A site that places exposed isoleucines beside arginines and acidic loops poses a mixed chemical problem: a binder must cover nonpolar surface while accommodating charges of both signs. Here the site belongs to a 2Fe-2S ferredoxin-type domain-containing protein from Pseudomonadota, and the binder is an antibody Fv. All structures and binding changes described are predictions of a computational model, not experimental observations.

Target sequence: MPSVIFIEAGGTHHTVEVAVGQSLMQAALDNSIPGILGDCGGSCACATCHAYLDPEWGQHLPAVTENEQGLLEVVTDPNEDSRLTCQVVMTPELEGLIVRLPRSQG

Starting design: VH: EVQLVQSGAEVKKPGSSVKVSCKASGYTFTKHYMHWVRQAPGQGLEWIGEISVSKGTTKYNQKFKDRATLTVDKSTSTAYMELSSLRSEDTAVYYCAREDTTTSDKVFDVWGQGTLVTVSS VL: DIQMTQSPSSVSASVGDRVTITCKASQSIYNFLAWYQQKPGKSPKLLIYKSSTLQSGVPSRFSDSGSGTDFTLTISSLQPEDFATYFCQQSISERYTFGGGTKVEIK

Here is the predicted structure of the unmutated complex.
Amino acid sequence: MPSVIFIEAGGTHHTVEVAVGQSLMQAALDNSIPGILGDCGGSCACATCHAYLDPEWGQHLPAVTENEQGLLEVVTDPNEDSRLTCQVVMTPELEGLIVRLPRSQG
Amino acid sequence: EVQLVQSGAEVKKPGSSVKVSCKASGYTFTKHYMHWVRQAPGQGLEWIGEISVSKGTTKYNQKFKDRATLTVDKSTSTAYMELSSLRSEDTAVYYCAREDTTTSDKVFDVWGQGTLVTVSS
Amino acid sequence: DIQMTQSPSSVSASVGDRVTITCKASQSIYNFLAWYQQKPGKSPKLLIYKSSTLQSGVPSRFSDSGSGTDFTLTISSLQPEDFATYFCQQSISERYTFGGGTKVEIK
């Protein structure tokens, strides 16, 4: 089973196994990772699953949709690596992906 | 064109306070965290603390938590660091440094020119 | 806090030499390491972040290798403008820590 590394803003890191086809948000919630919420349950209607994804995996990440882009404008501390983790589904090509968490979700 | 311009050198007596200013220009001040880092003569870099310009929330190195105060004035695009109860070991060059927002790395892409604070009796 | 240990503390070298500087973290920082150059009397300047990405305008003679806890900055052919002190910084944690610095001097 492929894995990802969640890094809290304070530097604590968690290696989490993620089933192919599972969203990164759901994997974080299932593993009680602090700093990801998911208030809307992954419907891409909230901005509380924000994280920074390492651009080294960029060609393997799904494209940012117009709906996600709109929500990314209102996340806390956005940057060029910002994604909504509910919109990122695990694939084998994302093995070892580093997911950094923002200082807060709101 | 992005610049951080700090206030001039200060000479202080032990037990007093100093307030160093850092004027930002050439970028959107509220989109970045501002950090303060010091360097004693001939020594390395020591992080003092950070402030969210947009929210005003702060975090401090535990060493400075009781003596350092970081503030911002959004109307003048200026950050401030105040250090109280000065001692001779506080003699250092004090830098403001902007946190980069183009990546998720916690790095400082623009630095002020530094402000020498000398504490002597 | 993550301790960052640099070696050597200083190195004397000639123009054209290959210079290597090491940085060790007290725990894994993956690839979250930055290097800064500080010339005498000047503020630090970001050279490299994410252990391998050159900041815009930094010459290609600067490179980094390593991951986890052990990192090496290399200047492939030292130039007169490279005489400076170099600092590593872990960029993984909000409790920012720097190496003690390595001074590169003209032999």
């Amino acid at each position: 089973m492929p894995s990802v590394i969640f890094i809290e803003a304070g530097g604590t890191h968690h290696t989490v196994e993620v089933a192919v086809g599972q969203s990164l948000m759901q994997a974080a919630l299932d593993n009680s990772i602090p700093g990801i919420l998911g208030d809307c349950g992954g419907s891409c209607a909230c901005a509380t699953c924000h994280a920074y994804l390492d651009p080294e995996w960029g060609q393997h990440l799904p494209a940012v949709t117009e709906n996600e882009q709109g929500l990314l404008e209102v996340v806390t501390d956005p940057n060029e690596d910002s994604r909504l983790t509910c919109q990122v589904v695990m694939t084998p090509e994302l093995e070892g992906l580093i997911v950094r968490l923002p200082r807060s979700q709101g | 064109e992005v610049q951080l311009v700090q206030s001039g050198a200060e000479v202080k007596k032990p037990g007093s306070s100093v307030k160093v200013s850092c004027k930002a220009s050439g970028y959107t001040f509220t989109k970045h965290y501002m950090h303060w880092v010091r360097q004693a003569p001939g020594q390395g870099l020591e992080w003092i603390g950070e402030i969210s310009v947009s929210k005003g929330t702060t975090k401090y190195n535990q060493k400075f938590k009781d003596r350092a105060t970081l503030t911002v004035d959004k109307s003048t695009s200026t950050a401030y660091m105040e250090l109280s109860s000065l001692r001779s070991e506080d003699t250092a060059v004090y830098y403001c440094a902007r946190e980069d927002t183009t990546t998720s790395d916690k790095v400082f892409d623009v630095w002020g020119q530094g402000t020498l604070v000398t504490v002597s009796s | 806090d993550i301790q960052m240990t640099q070696s050597p503390s200083s190195v004397s070298a000639s123009v054209g030499d290959r210079v290597t500087i090491t940085c060790k973290a007290s725990q894994s920082i993956y690839n979250f390491l930055a290097w800064y150059q500080q010339k005498p009397g000047k503020s630090p300047k970001l050279l490299i972040y994410k252990s391998s990405t050159l900041q815009s305008g930094v010459p290609s003679r600067f490179s980094d290798s390593g991951s986890g806890t052990d990192f090496t900055l290399t200047i492939s052919s030292l130039q007169p403008e490279d005489f400076a002190t170099y600092f590593c910084q872990q960029s993984i944690s909000e409790r920012y820590t720097f190496g003690g610095g390595t001074k590169v001097e003209i032999k």

Antibody residues carry the prefix H: (heavy chain) or L: (light chain) and are numbered sequentially along each chain, not by an antibody numbering scheme. Residues without a prefix, such as the histidine H13, belong to the target. Each round makes a substitution in the current lead, initially the starting design, and is judged against that lead.

## Round 1: H:Y33W

H:Y33W, in CDR-H1, is predicted to be neutral. The tyrosine hydrogen-bonds to D77 and lies against both D77 and R103, whereas tryptophan retains only the packing against R103. The D77 contact therefore seems dispensable, at least when a larger aromatic ring occupies the position. The tyrosine is kept.

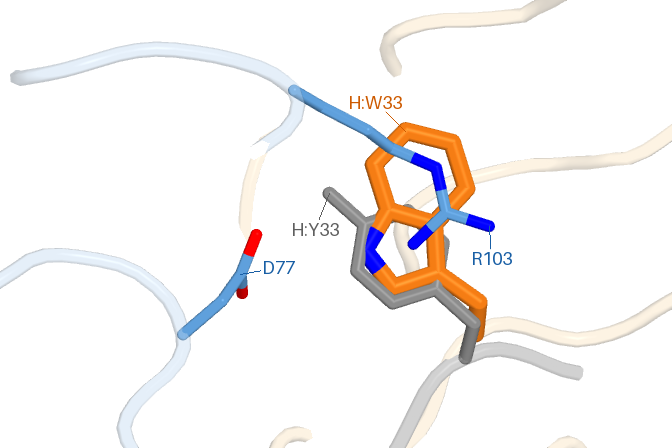
H:Y33W near D77 and R103, with the old side chain in gray, the new one in orange and target residues in blue. Here and below, any dashes link polar atoms that lie close in one sampled model; the text goes by what most predictions agree on, which may be fewer bonds.

## Round 2: H:Y33V

The calculation strongly disfavors H:Y33V. The variant cannot be placed reliably on the target, so what becomes of the contacts with D77 and R103 is unknown. Since tryptophan is tolerated, a plausible inference is that the short, branched valine lacks the reach and flat face needed to cover an arginine. The lead is unchanged.

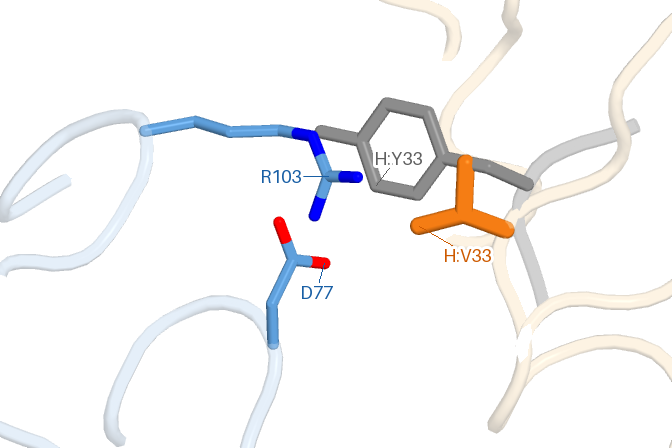
H:Y33V, shown with target residues D77 and R103.

## Round 3: L:S93H

In CDR-L3, L:S93H is predicted to be harmless but no improvement, and it is not adopted. Serine hydrogen-bonds to the backbone of G10, while histidine only grazes G10 and G11. Neighboring L:E94 gains a main-chain hydrogen bond with the G10 backbone, and L:Y96 loses its hydrogen bond to R103. These changes may roughly cancel.

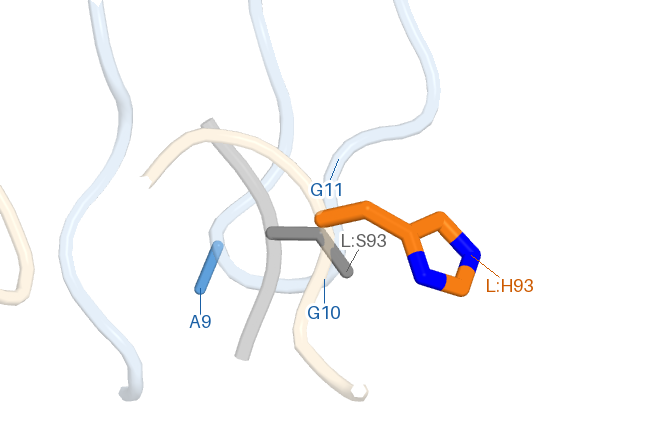
L:S93H beside target residues A9, G10 and G11.

## Round 4: H:E99Y

H:E99Y, in CDR-H3, is computed to be highly unfavorable and is discarded. The glutamate forms a salt bridge with R103, which an uncharged tyrosine cannot reproduce. The modelled arrangement of the variant is too uncertain to interpret, leaving both lost charge and added bulk as possible causes.

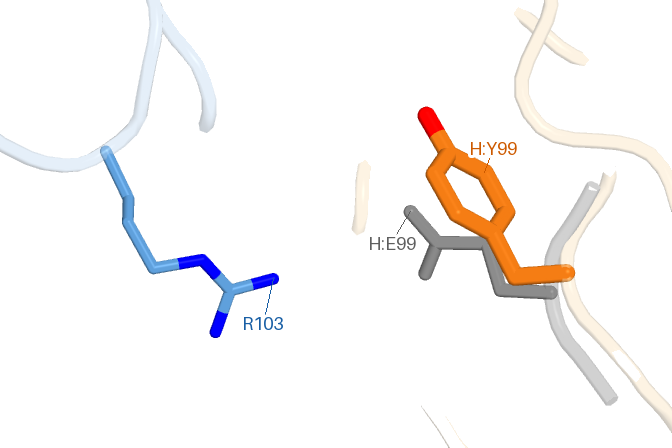
H:E99Y and the target's R103.

## Round 5: L:S91W

A deleterious effect is predicted for L:S91W in CDR-L3. The serine's backbone hydrogen bond with R100 gives way to tryptophan packing on that arginine, and L:I92 also loses its backbone hydrogen bond with R100. New contacts from H:T102 to E80 and from H:S104 to D81 do not compensate. The bulky ring probably disturbs the close polar fit around R100, and serine stays.

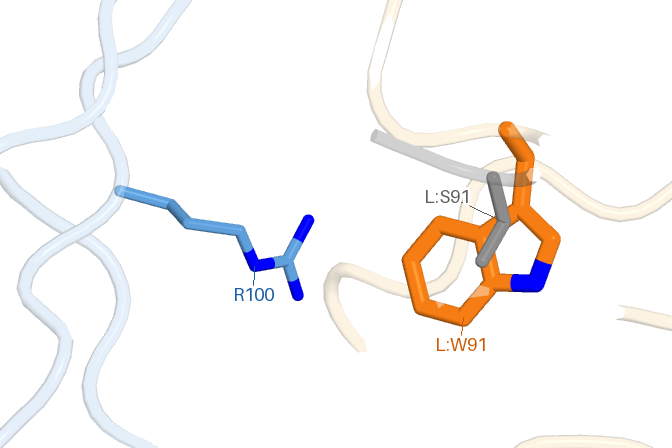
L:S91W next to target residue R100.

## Round 6: L:Y30F

L:Y30F, in CDR-L1, is predicted to be beneficial, and the variant becomes the current lead. Tyrosine rests against I5 and H13; phenylalanine keeps these contacts and also reaches I7. Removing the hydroxyl plausibly lets the ring settle onto this largely nonpolar strand surface without the cost of stripping water from a polar group.

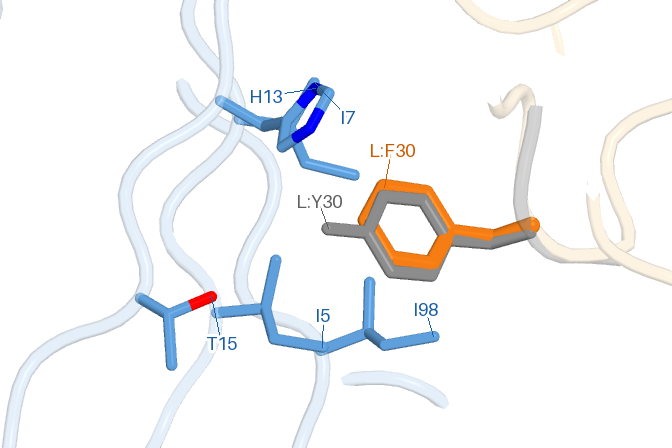
L:Y30F among target residues I5, I7, H13, T15 and I98.

## Round 7: H:T103S

The calculation is essentially indifferent to H:T103S in CDR-H3. Threonine makes a backbone hydrogen bond with N79, whereas serine has only marginal contact with D81. The contacts do not explain why losing this bond costs so little. The current lead retains threonine.

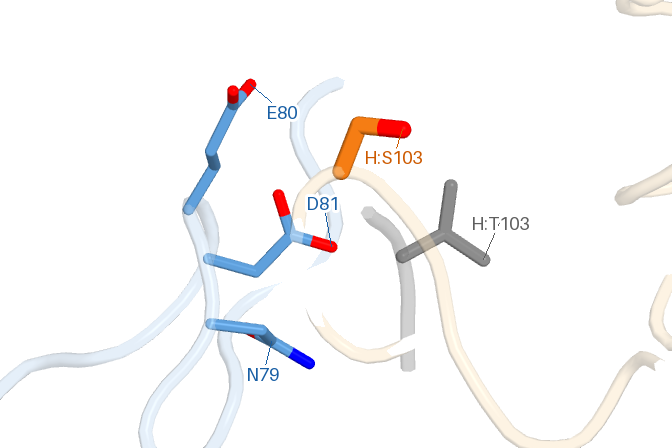
H:T103S by the target loop residues N79, E80 and D81.

## Round 8: H:D105Y

H:D105Y, also in CDR-H3, is predicted to be neutral and is not carried forward. Aspartate scarcely reaches R100, and tyrosine merely brushes D54 and R100. That such different side chains fare alike suggests a peripheral position, where neither a charge nor a ring engages the target closely.

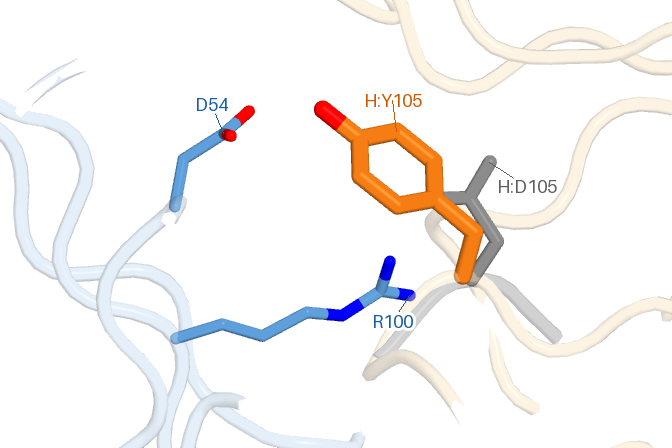
H:D105Y, shown with target residues D54 and R100.

## Round 9: H:E99Q

H:E99Q is predicted to be severely harmful. The salt bridge to R103 disappears, and glutamine finds no persistent target contact. R103 instead hydrogen-bonds to H:Y33 and pairs with L:E94, while H:K106 loses a hydrogen bond to the A9 backbone and L:E94 no longer lies against G10.

Glutamine nearly matches glutamate in size, so this result points to the negative charge as the important feature, which also fits the outcome of H:E99Y. The glutamate is kept.

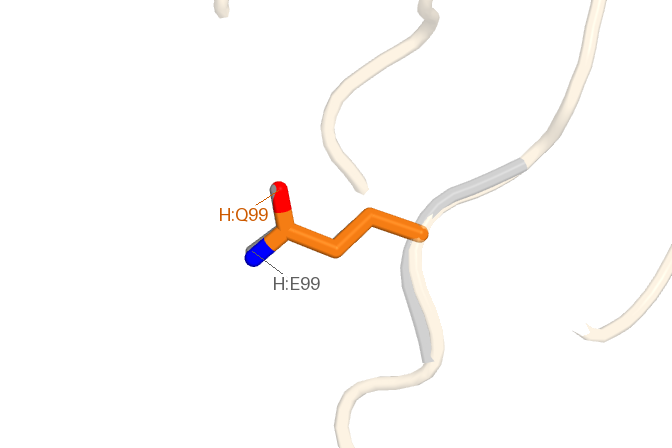
H:E99Q, with the previous binder superimposed on the new pose and no target residue near enough to be drawn.

## Round 10: H:T101N

H:T101N, in CDR-H3, is computed to be favorable and joins L:Y30F in the current lead. Threonine makes only glancing contact with N79, and asparagine is similarly tenuous against P78 and N79. These contacts do not account for the gain; an effect on loop conformation is possible but not demonstrated.

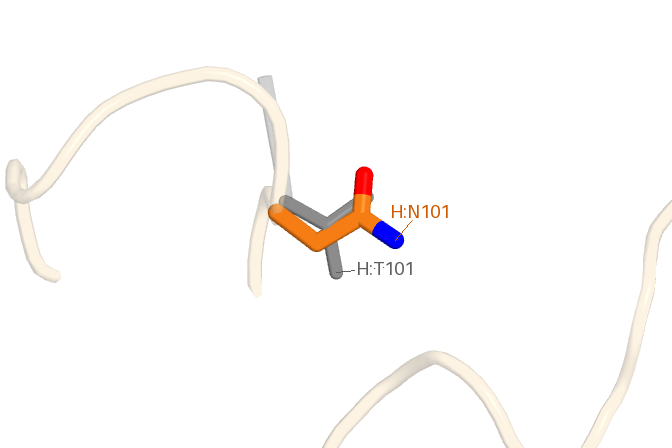
H:T101N, with no target residue close enough to appear.

## Round 11: H:K106Y

The calculation favors H:K106Y in CDR-H3, and the substitution is carried forward. Lysine hydrogen-bonds to the backbone of A9 but holds its positive charge near R100. Tyrosine instead packs against A9, R100 and R103. In addition, L:E94 shifts its packing from G10 to R103, and L:Y96 gives up its hydrogen bond to R103.

The gain may combine relief of charge repulsion with the ability of an aromatic ring to lie against arginine side chains. This substitution does not separate the two effects.

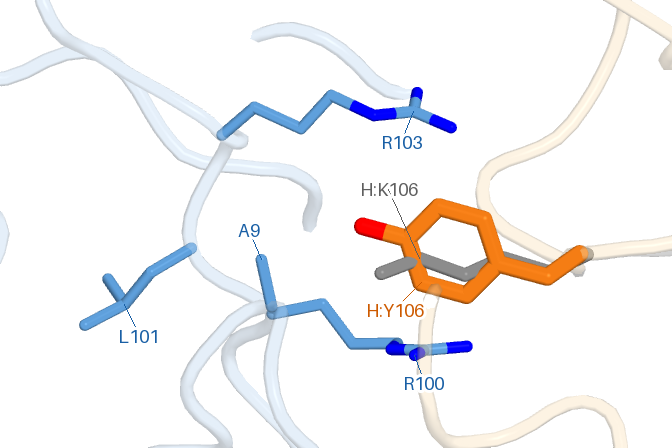
H:K106Y among target residues A9, R100, L101 and R103.

## Round 12: L:F30M

L:F30M is predicted to be neutral. In the current lead, phenylalanine covers I5, I7, H13 and I98. Methionine covers the same residues, and L:I92 adds contact with G11. The patch appears to reward nonpolar bulk without requiring an aromatic ring. Phenylalanine remains in place.

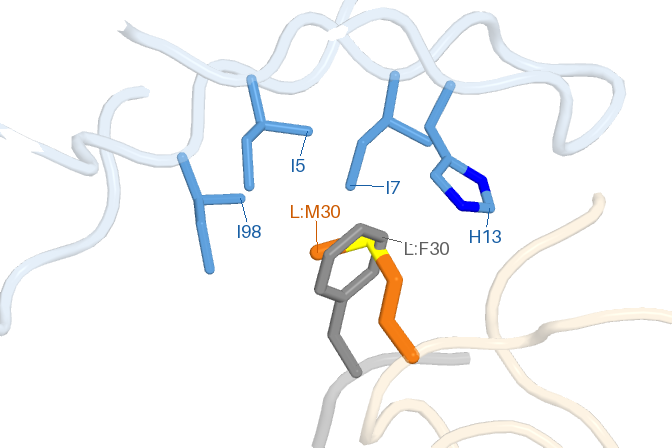
L:F30M against target residues I5, I7, H13 and I98.

## Round 13: H:Y106E

H:Y106E is computed to be unfavorable and is set aside. Glutamate forms salt bridges with R100 and R103, but of the tyrosine's packing against A9, R100 and R103 it preserves only that on R100. L:E94 loses its salt bridge and packing with R103 and returns to G10, H:S104 stops packing on R100, and L:Y96 regains its hydrogen bond to R103.

The new ion pairs apparently do not repay the lost packing, perhaps because a carboxylate is costly to desolvate and competes with L:E94 for the same arginine.

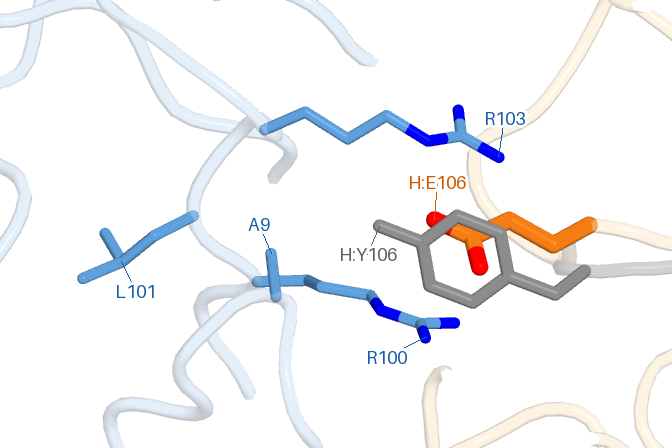
H:Y106E, shown with target residues A9, R100, L101 and R103.

## Round 14: L:F30N

L:F30N is disfavored by the calculation, so the lead stands. Where phenylalanine packs on I5, I7, H13 and I98, asparagine only skims I5, H13 and I98. A small polar amide presumably leaves the patch poorly covered, consistent with the better showing of both phenylalanine and methionine.

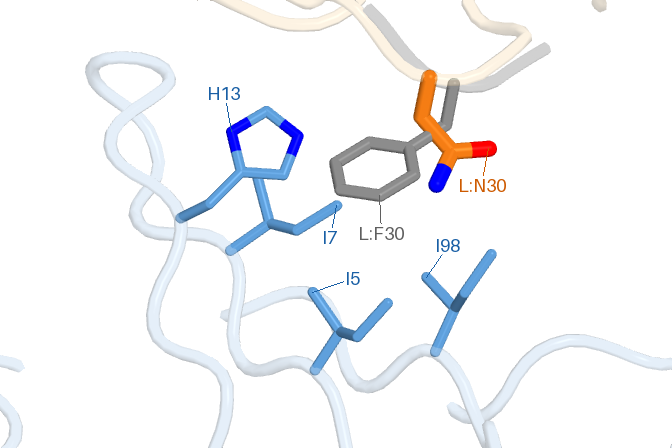
L:F30N facing target residues I5, I7, H13 and I98.

## Round 15: L:I92D

A strongly deleterious effect is predicted for L:I92D in CDR-L3. The backbone hydrogen bond with R100 persists, but packing against I7 is exchanged for a hydrogen bond to H13. Contacts from H:Y106 to A9, L:S93 to G10 and L:E94 packing on R103 are lost, although L:K50 gains a salt bridge with D81 and L:Y96 a hydrogen bond to R103. Placing a charge beside the nonpolar I7 is a likely cause of the penalty. Isoleucine is retained.

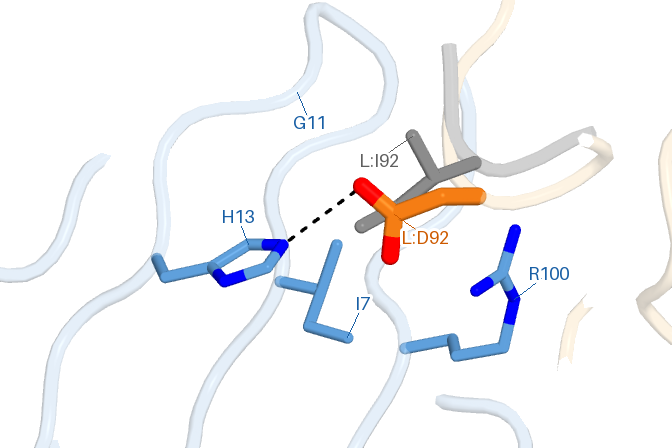
L:I92D near target residues I7, G11, H13 and R100.

## Round 16: H:Y106D

H:Y106D is predicted to be very harmful and is not adopted. Aspartate forms a salt bridge with R100 but keeps none of the tyrosine's packing on A9, R100 and R103. L:E94 loses its main-chain hydrogen bond with A9 and moves its packing from R103 to G10, while L:N31 gains a hydrogen bond to D54. Being shorter than glutamate, aspartate probably fills this space even less well, which would explain the larger penalty.

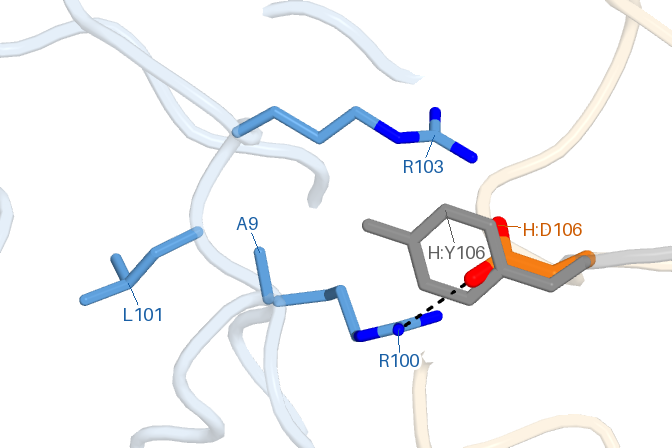
H:Y106D beside target residues A9, R100, L101 and R103.

## The final design and the preferences of the site

The best design is the lead established in round 11. It carries L:Y30F/H:T101N/H:K106Y and is computed to be far more favorable than the starting design, with a confidently predicted interface.

Final design: VH: EVQLVQSGAEVKKPGSSVKVSCKASGYTFTKHYMHWVRQAPGQGLEWIGEISVSKGTTKYNQKFKDRATLTVDKSTSTAYMELSSLRSEDTAVYYCAREDNTTSDYVFDVWGQGTLVTVSS VL: DIQMTQSPSSVSASVGDRVTITCKASQSIFNFLAWYQQKPGKSPKLLIYKSSTLQSGVPSRFSDSGSGTDFTLTISSLQPEDFATYFCQQSISERYTFGGGTKVEIK

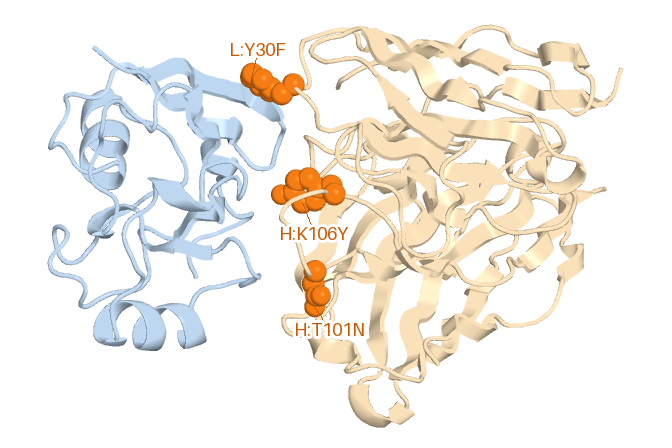
The whole final complex, with the target in pale blue, the binder in pale orange and the side chains that differ from the start as orange spheres.

The predictions favor a binder that surrounds R100 and R103 with a mixture of charge, packing and backbone hydrogen bonds. R103 pairs with H:E99, H:E50 and L:E94. Of these only H:E99 is varied, and it appears to need its negative charge. Aromatic side chains suit the neighboring positions: tyrosine or tryptophan at H:33, and tyrosine at H:106. R100 is held by backbone hydrogen bonds with L:S91, L:I92 and H:S104, and the small serine at L:91 is preferred to tryptophan.

Over I5, I7 and I98, the predictions favor nonpolar cover: phenylalanine or methionine at L:30 and isoleucine at L:92, alongside the unvaried L:F32. Asparagine is preferred to threonine at H:101 for reasons the contacts leave open, while L:93, H:103 and H:105 tolerate the replacements tried.

The calculation argues against neutralizing H:E99, shrinking H:33 to valine, crowding L:91, or placing small polar or charged side chains on the isoleucine patch. It also disfavors trading the ring at H:106 for an acid, even one that forms a salt bridge with a nearby arginine.